Side-chain swaps in a minibinder against a bacterial nucleotidyltransferase domain-containing protein

A site that places exposed hydrophobic side chains beside charged ones poses a double problem: a binder must cover the first without stranding the second away from water or a partner. This site, on a bacterial nucleotidyltransferase domain-containing protein, combined a largely nonpolar helical face with carboxylates and arginines. All structures and binding outcomes here were computed, and none came from an assay.

Target sequence: MVDSNVREEIKKIVLQYAEQVNKEFKLKEIYLYGSYIKGNHTEDSDIDVAVVAENFTGDLVEDTFRLMKLRRKIDYRIEPHPFLVDDFHENNPEAKEVIKSGLKVV

Starting binder, 81 residues: NLEPLSAQLRQLQARLQALFPDQADGIRRFIDALRSTDASVDELRADLDAVNPELAEKLREYRPLIRRLARRYRRARRAAQ

Folding the sequences together gives this model.
């Protein structure tokens, strides 16, 4: 289990990121997952963030490029993973881990 | 099935080449190495840094996407064996 102070600091970072994402996309949900949720993070660990929004193009490369640009003023550890709303469900293997064990921040 | 993931690697290559057109051949070779080897992205970037440090630095910002696509492609390649 992560230290509650570390988790709160990471949640603040993710909330700042969500504000930037919502300026360009119709943000529905953001989840924190990966090492910071599992408790096996290091100082160099990525902050894995699933971003669920309506107006992604559906092209993983393009949508991730835009999301990576938005992290520049926030925290370079953010590793964003875009999901269209219609793709964010248990039948999508990539979304399943996030739904099952991720922390909904937004 | 490798084709959708190979297409994503081609899209990554094209996007990076549009950003850094003077590095087009270096980017192509880097993506080819991702596709053809099991070396980690960090190992490949270190090798690149030895011969083209400018490109290695430019690619650092895009490490999360590069790692995600390399992981997806390599997992699918191993499953297809």
């Amino acid at each position: 289990m992560v230290d509650s102070n570390v988790r709160e600091e990471i949640k603040k970072i993710v909330l700042q990121y969500a504000e930037q994402v919502n300026k360009e996309f119709k943000l529905k949900e953001i989840y924190l997952y990966g090492s910071y949720i599992k408790g096996n993070h290091t100082e160099d660990s990525d902050i894995d963030v699933a971003v669920v929004a309506e107006n992604f193009t559906g092209d993983l490369v393009e949508d991730t490029f835009r999301l990576m640009k938005l992290r520049r003023k926030i925290d370079y550890r953010i590793e964003p993973h875009p999901f269209l709303v219609d793709d964010f469900h248990e039948n999508n293997p990539e979304a399943k881990e996030v739904i099952k064990s991720g922390l909904k921040v937004v | 099935n490798l084709e959708p993931l190979s297409a994503q690697l081609r899209q990554l290559q094209a996007r990076l080449q549009a950003l850094f057109p003077d590095q087009a051949d270096g980017i192509r070779r880097f993506i080819d190495a991702l596709r053809s080897t099991d070396a980690s992205v960090d190992e490949l970037r270190a090798d690149l840094d030895a011969v083209n440090p400018e490109l290695a630095e430019k690619l650092r910002e895009y490490r999360p996407l590069i790692r995600r696509l390399a992981r997806r492609y390599r997992r699918a390649r191993r499953a297809a064996q």

In the starting model, binder helices 1 and 4 lay against target V61, T64, F65 and M68, with helix 4 also reaching target D46, E79 and E94. Each candidate was made from the running best, initially this design. Below, target residues are labelled as such, and all others belong to the binder.

(1) L19Y gave a predicted loss. L19, on helix 1, had rested against target F65, whereas tyrosine found no lasting contact, and the salt bridge from R15 to target E62 disappeared. The larger, more polar ring probably fitted this edge of the patch poorly.

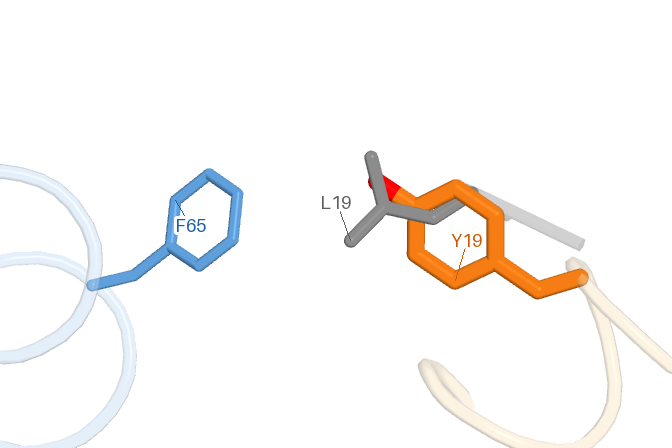
L19Y beside target F65, with the old side chain gray, the new one orange and the target blue. In every panel, a dashed line is a polar contact in that particular model; the text counts only contacts that most of the models share.

(2) Q11S/R15E/L16F/R68Y came out far behind in the prediction and could not be placed reliably. Q11 had touched target V61, R15 had paired with target E62, and R68 had hydrogen-bonded to the backbone of target P80. Charge repulsion from E15 was plausible, but no swap was isolated.

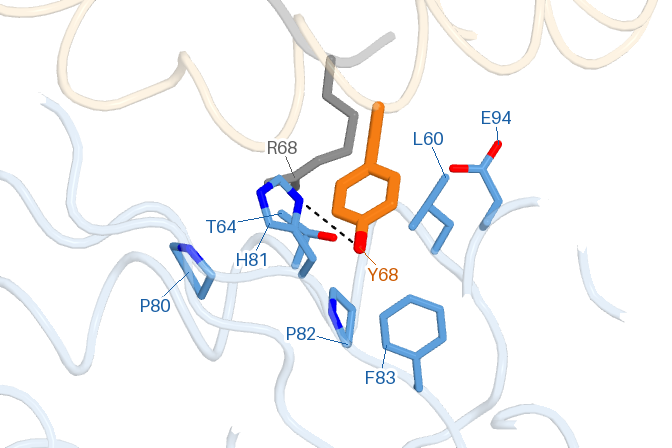
R68Y among target L60, P80, H81, P82 and E94.

(3) Y62D was predicted to bind more weakly. Aspartate still met target F65 and M68 from helix 4, as tyrosine had, but a small charged group presumably covered these nonpolar side chains less well and was costly to strip of water.

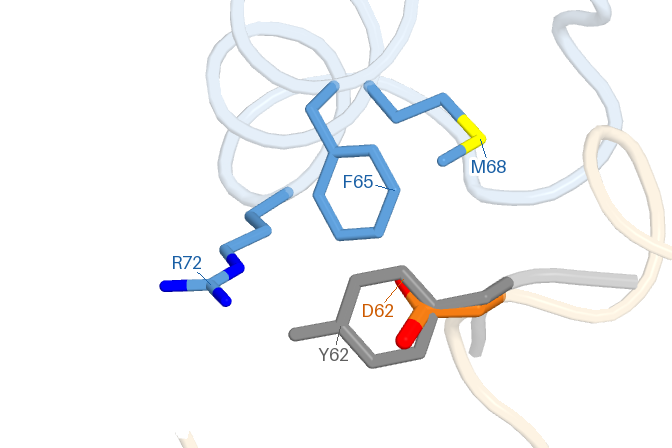
Y62D with target F65, M68 and R72.

(4) E3A produced a predicted gain and became the running best. Neither side chain at this helix 1 position steadily touched the target, so the effect was presumably indirect, perhaps through helix stability or reduced negative charge. Elsewhere, L65 reached target L60 and R68 bonded to the backbone of target P82, while R67 lost its salt bridge to target D46.

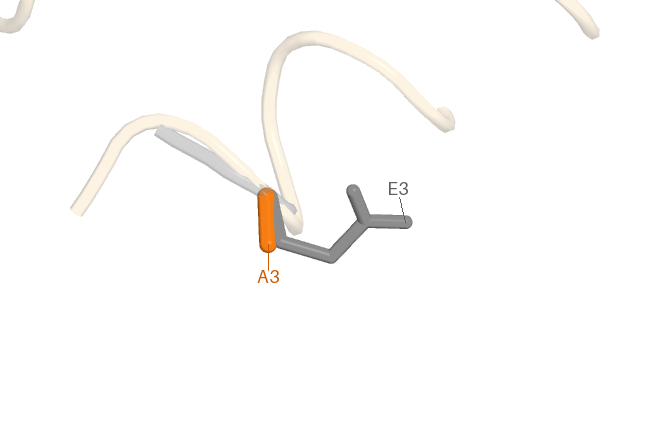
E3A, with the old binder laid onto the new pose.

(5) R68Y was predicted to destabilize the complex. This helix 4 arginine had lain against target L60 and F83, bonded to the backbone of target P82 and paired with target E94. Tyrosine touched target L60 and H81 and hydrogen-bonded to target E94, apparently a poor exchange for the charge pair and backbone bond.

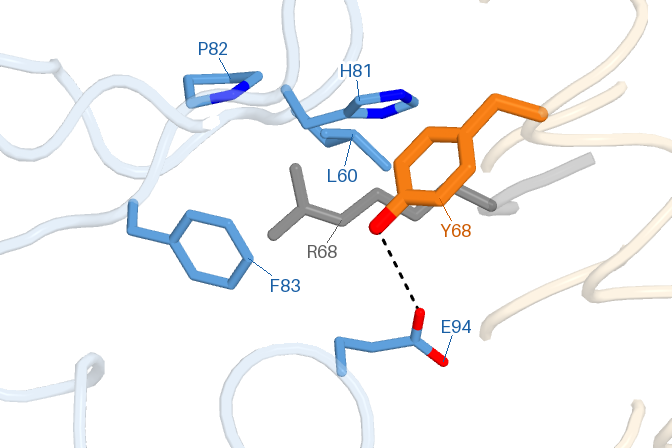
R68Y beside target L60, H81, P82, F83 and E94.

(6) Y62M/R63Y/R68F/R72Y brought a large predicted loss, with no dependable binding geometry. R63 had formed salt bridges with target D46 and E79, and R68 and R72 with target E94. Removing these positive charges together probably left helix 4 ill matched to the acidic rim.

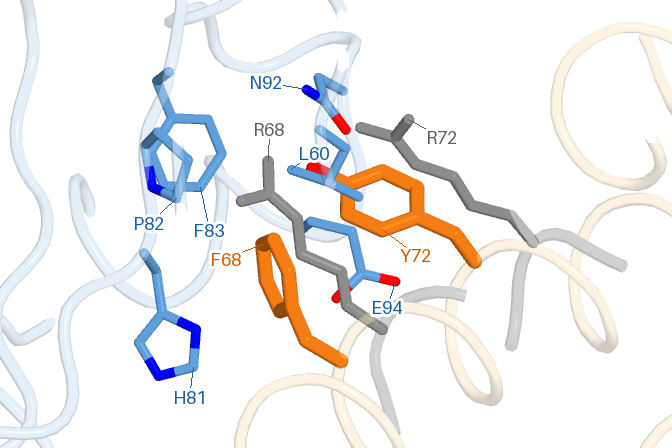
R68F/R72Y near target L60, F83, N92 and E94.

(7) Y62F/R63K/L65M/L69P fell far behind in the prediction, and its placement was uncertain. L65 had nestled among target L60, V61, T64 and F65, with L69 against target L60. Proline may have disrupted helix 4, although the accompanying swaps could also have contributed.

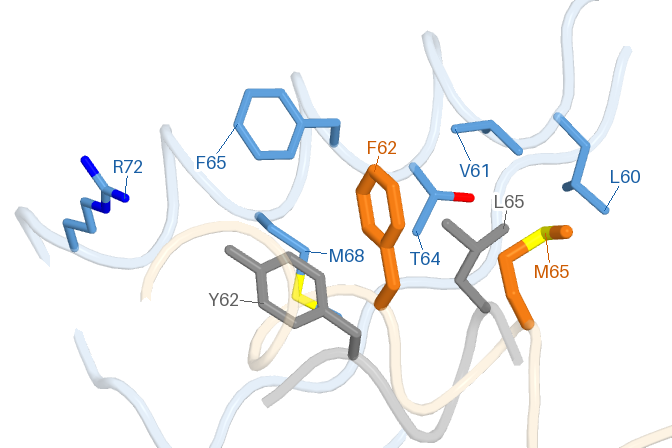
Y62F/L65M with target L60, V61, T64, F65 and M68.

(8) Y62I was predicted to bind more tightly and was carried forward with E3A. Isoleucine kept the contacts with target F65 and M68, suggesting that a bulky aliphatic group could serve in place of the ring. On helix 1, Q8 newly met target D59 and bonded to the backbone of target L60, while R63 on helix 4 lost target D46.

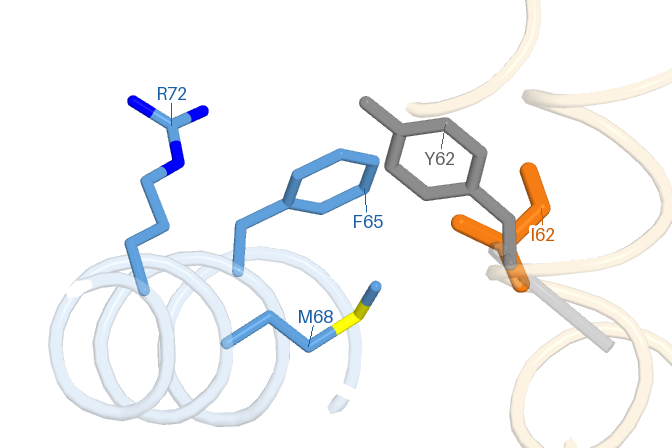
Y62I beside target F65, M68 and R72.

(9) L65F was predicted to destabilize the complex greatly. Phenylalanine retained leucine's neighbours and added target M68, but the binder shifted, losing the hydrogen bonds from Q8 to target L60 and from Q11 to target D59. The ring seemed too bulky for the existing fit.

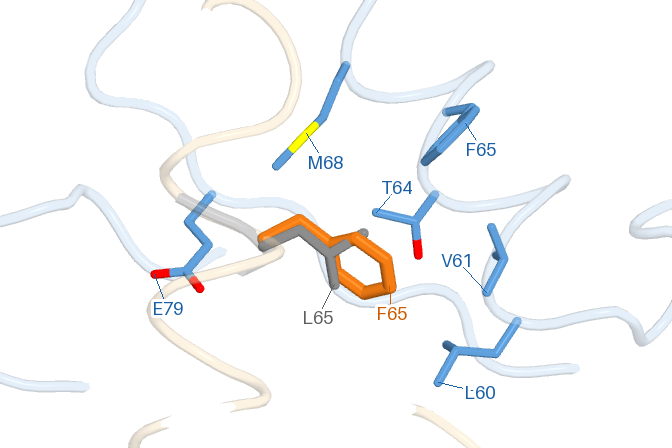
L65F among target L60, V61, T64, F65 and M68, with the old binder laid onto the new pose.

(10) L2P/L5G/L12V/I62Y led to a large predicted loss. Positions 2 and 5 had no stable target contact before or after, V12 still touched target F65, and Y62 still met target F65 and M68. Q8 lost its hold on target D59 and L60. Proline and glycine may have loosened helix 1, but the individual effects could not be separated.

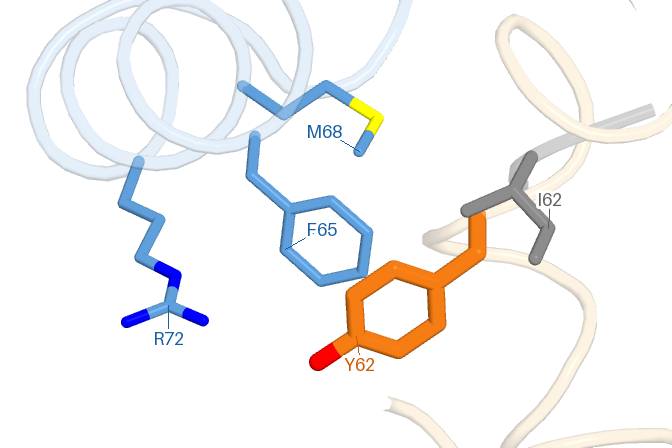
I62Y with target F65, M68 and R72.

(11) P64D/L65M/L69D/R72D was predicted to bind far more weakly, and no trustworthy arrangement emerged. P64 had adjoined target E79, L69 had covered target L60, and R72 had paired with target E94. Aspartates at these positions probably faced repulsion and sacrificed nonpolar contact.

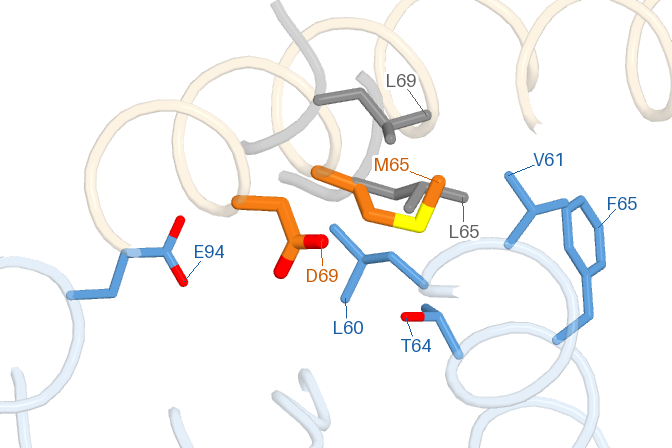
L65M/L69D laid onto the earlier pose, near target L60, V61, F65 and E94.

(12) I62V came out far behind in the prediction. Valine, just one carbon smaller, still touched target F65 and M68, but Q8 parted from target D59 and L60. Looser packing was a possible cause, though the contacts did not explain the size of the loss.

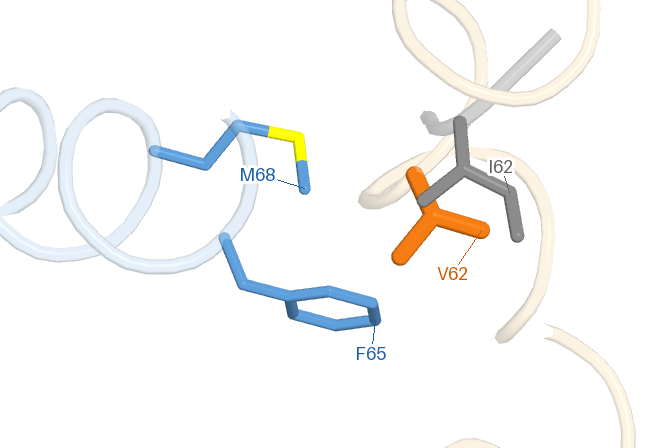
I62V beside target F65 and M68.

(13) Q11M/E61F/R68M/R72G gave a large predicted loss and left the binding mode unresolved. E61 had touched target M68. The other swaps removed side chains that had hydrogen-bonded to target D59 and P82 and paired with target E94, interactions that methionine and glycine were unlikely to replace.

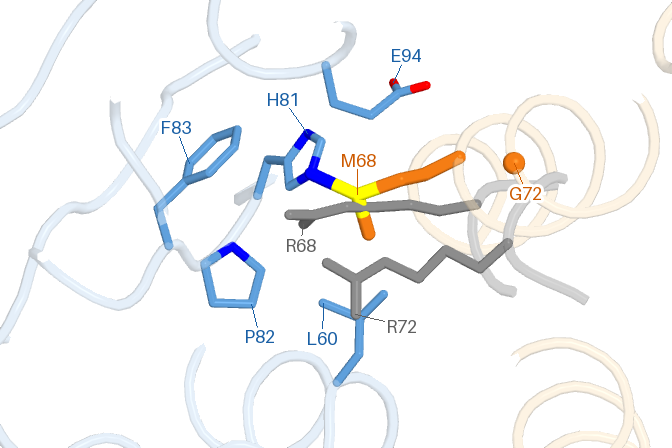
R68M/R72G with target L60, P82, F83 and E94.

(14) R68F was predicted to bind much more weakly. Phenylalanine touched only target H81, giving up arginine's contacts with target L60, P82, F83 and E94. Together with candidate 5, this suggested that the position needed arginine's charge and hydrogen-bond donors more than aromatic bulk.

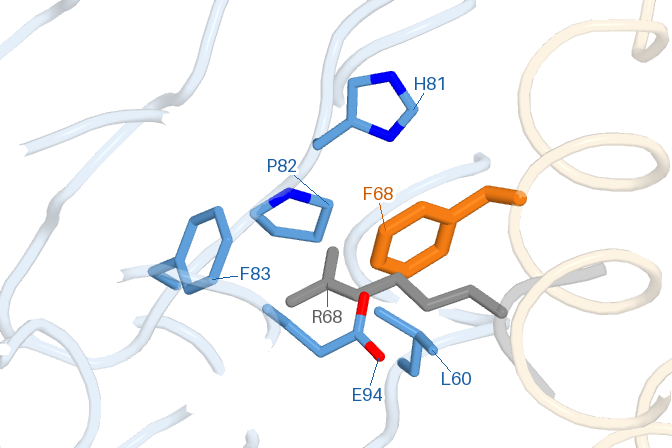
R68F among target L60, H81, P82, F83 and E94.

(15) L65Y caused a large predicted loss, and the binder could not be positioned with confidence. As with phenylalanine, the space among target L60, V61, T64 and F65 probably suited leucine better than a ring, here with a hydroxyl to bury as well.

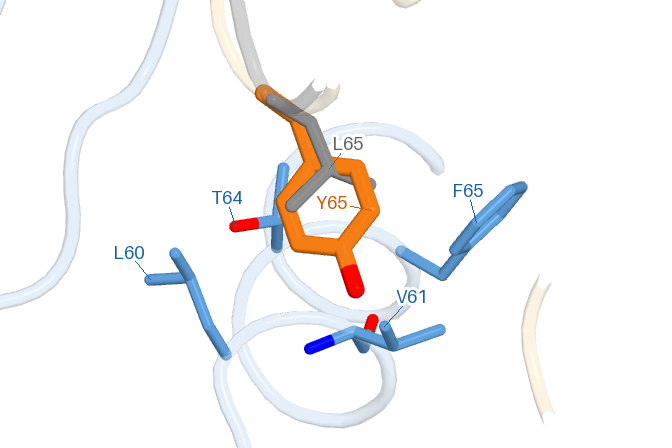
L65Y laid onto the earlier pose, with target L60, V61, T64 and F65.

(16) Q8F was predicted to destabilize the complex severely, leaving no reliable model of its contacts. Glutamine had touched target D59 and bonded to the backbone of target L60. A phenyl ring could not make that bond and may have crowded the adjoining loop.

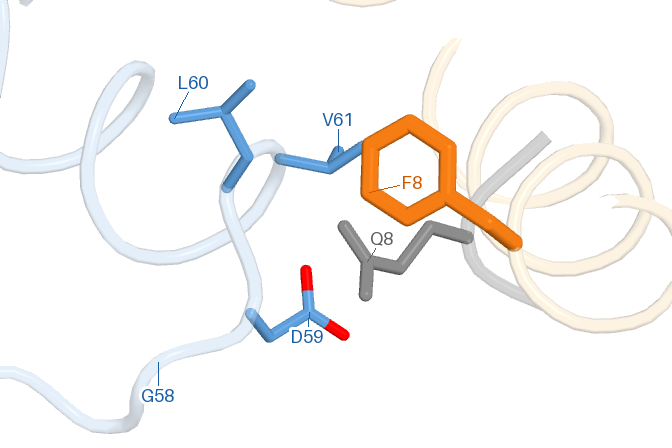
Q8F laid onto the earlier pose, beside target G58, D59, L60 and V61.

(17) L69S finished far behind in the prediction. Leucine had covered target L60, whereas serine made no persistent contact. The binder moved, bringing R60 close to the like-charged target R71, which suggested that the leucine had helped hold helix 4 in register.

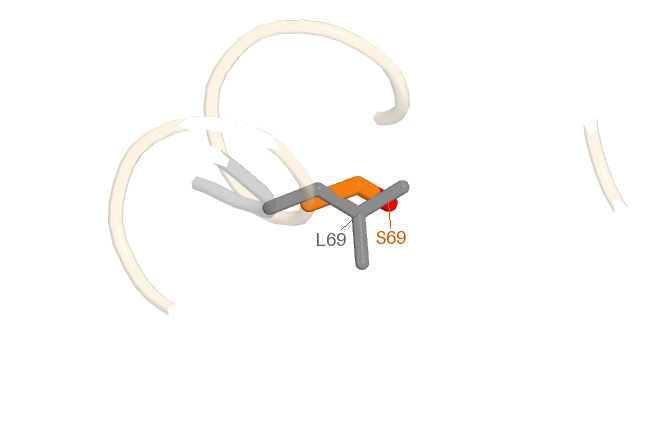
L69S, with the old binder laid onto the new pose.

(18) R15K/A33T/I62Y/P64G came out ahead in the prediction and became the running best. R15 had touched only target F65, while K15 also reached target V61 and paired with target E62. G64 replaced proline's packing against target E79 with a backbone hydrogen bond, plausibly through the amide hydrogen that proline lacks. Y62 kept target F65 and M68, and T33, on helix 2, made no steady contact. L19 regained target F65 and R63 regained target D46, although Q8 let go of target D59 and L60. No single swap could be credited.

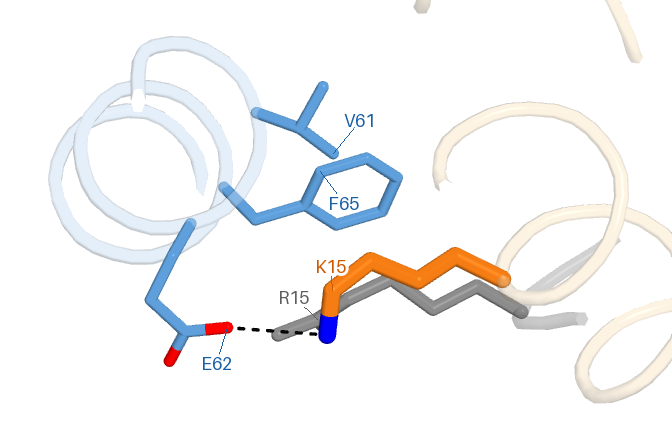
R15K with target V61, E62 and F65.

Candidate 18 was the overall best, with a confidently modelled interface and a large predicted gain over the start. Because position 62 had returned to tyrosine, its net changes were E3A/R15K/A33T/P64G.

Final binder: NLAPLSAQLRQLQAKLQALFPDQADGIRRFIDTLRSTDASVDELRADLDAVNPELAEKLREYRGLIRRLARRYRRARRAAQ

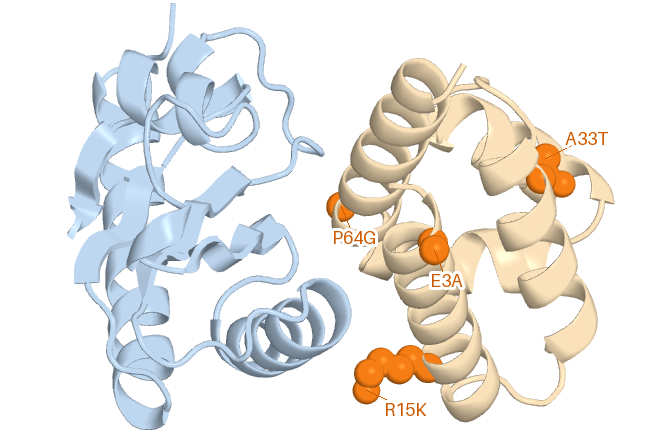
The final complex, with the target pale blue, the binder pale orange and side chains that differ from the start as orange spheres.

Overall, the predictions favored a closely fitted nonpolar centre over target L60, V61, F65 and M68. It comprised leucine at binder positions 65 and 69 and a large hydrophobic residue at 62, where isoleucine beat tyrosine in the only direct comparison, with L12 and L19 alongside. Around it they favored positive charge facing the target's acids: R68 and R72 at target E94, R63 and R67 at target D46, and K15 at target E62. Of these, only R68, which also bonded to the target backbone, was tested alone. Hydrogen bonds from Q11 to target D59 and from G64 to target E79 added to the final rim. The predictions disfavored aromatic rings at 8, 19, 65 and 68, smaller side chains at 62 and 69, and combinations that stripped arginines from helix 4 or set new carboxylates against the acidic rim.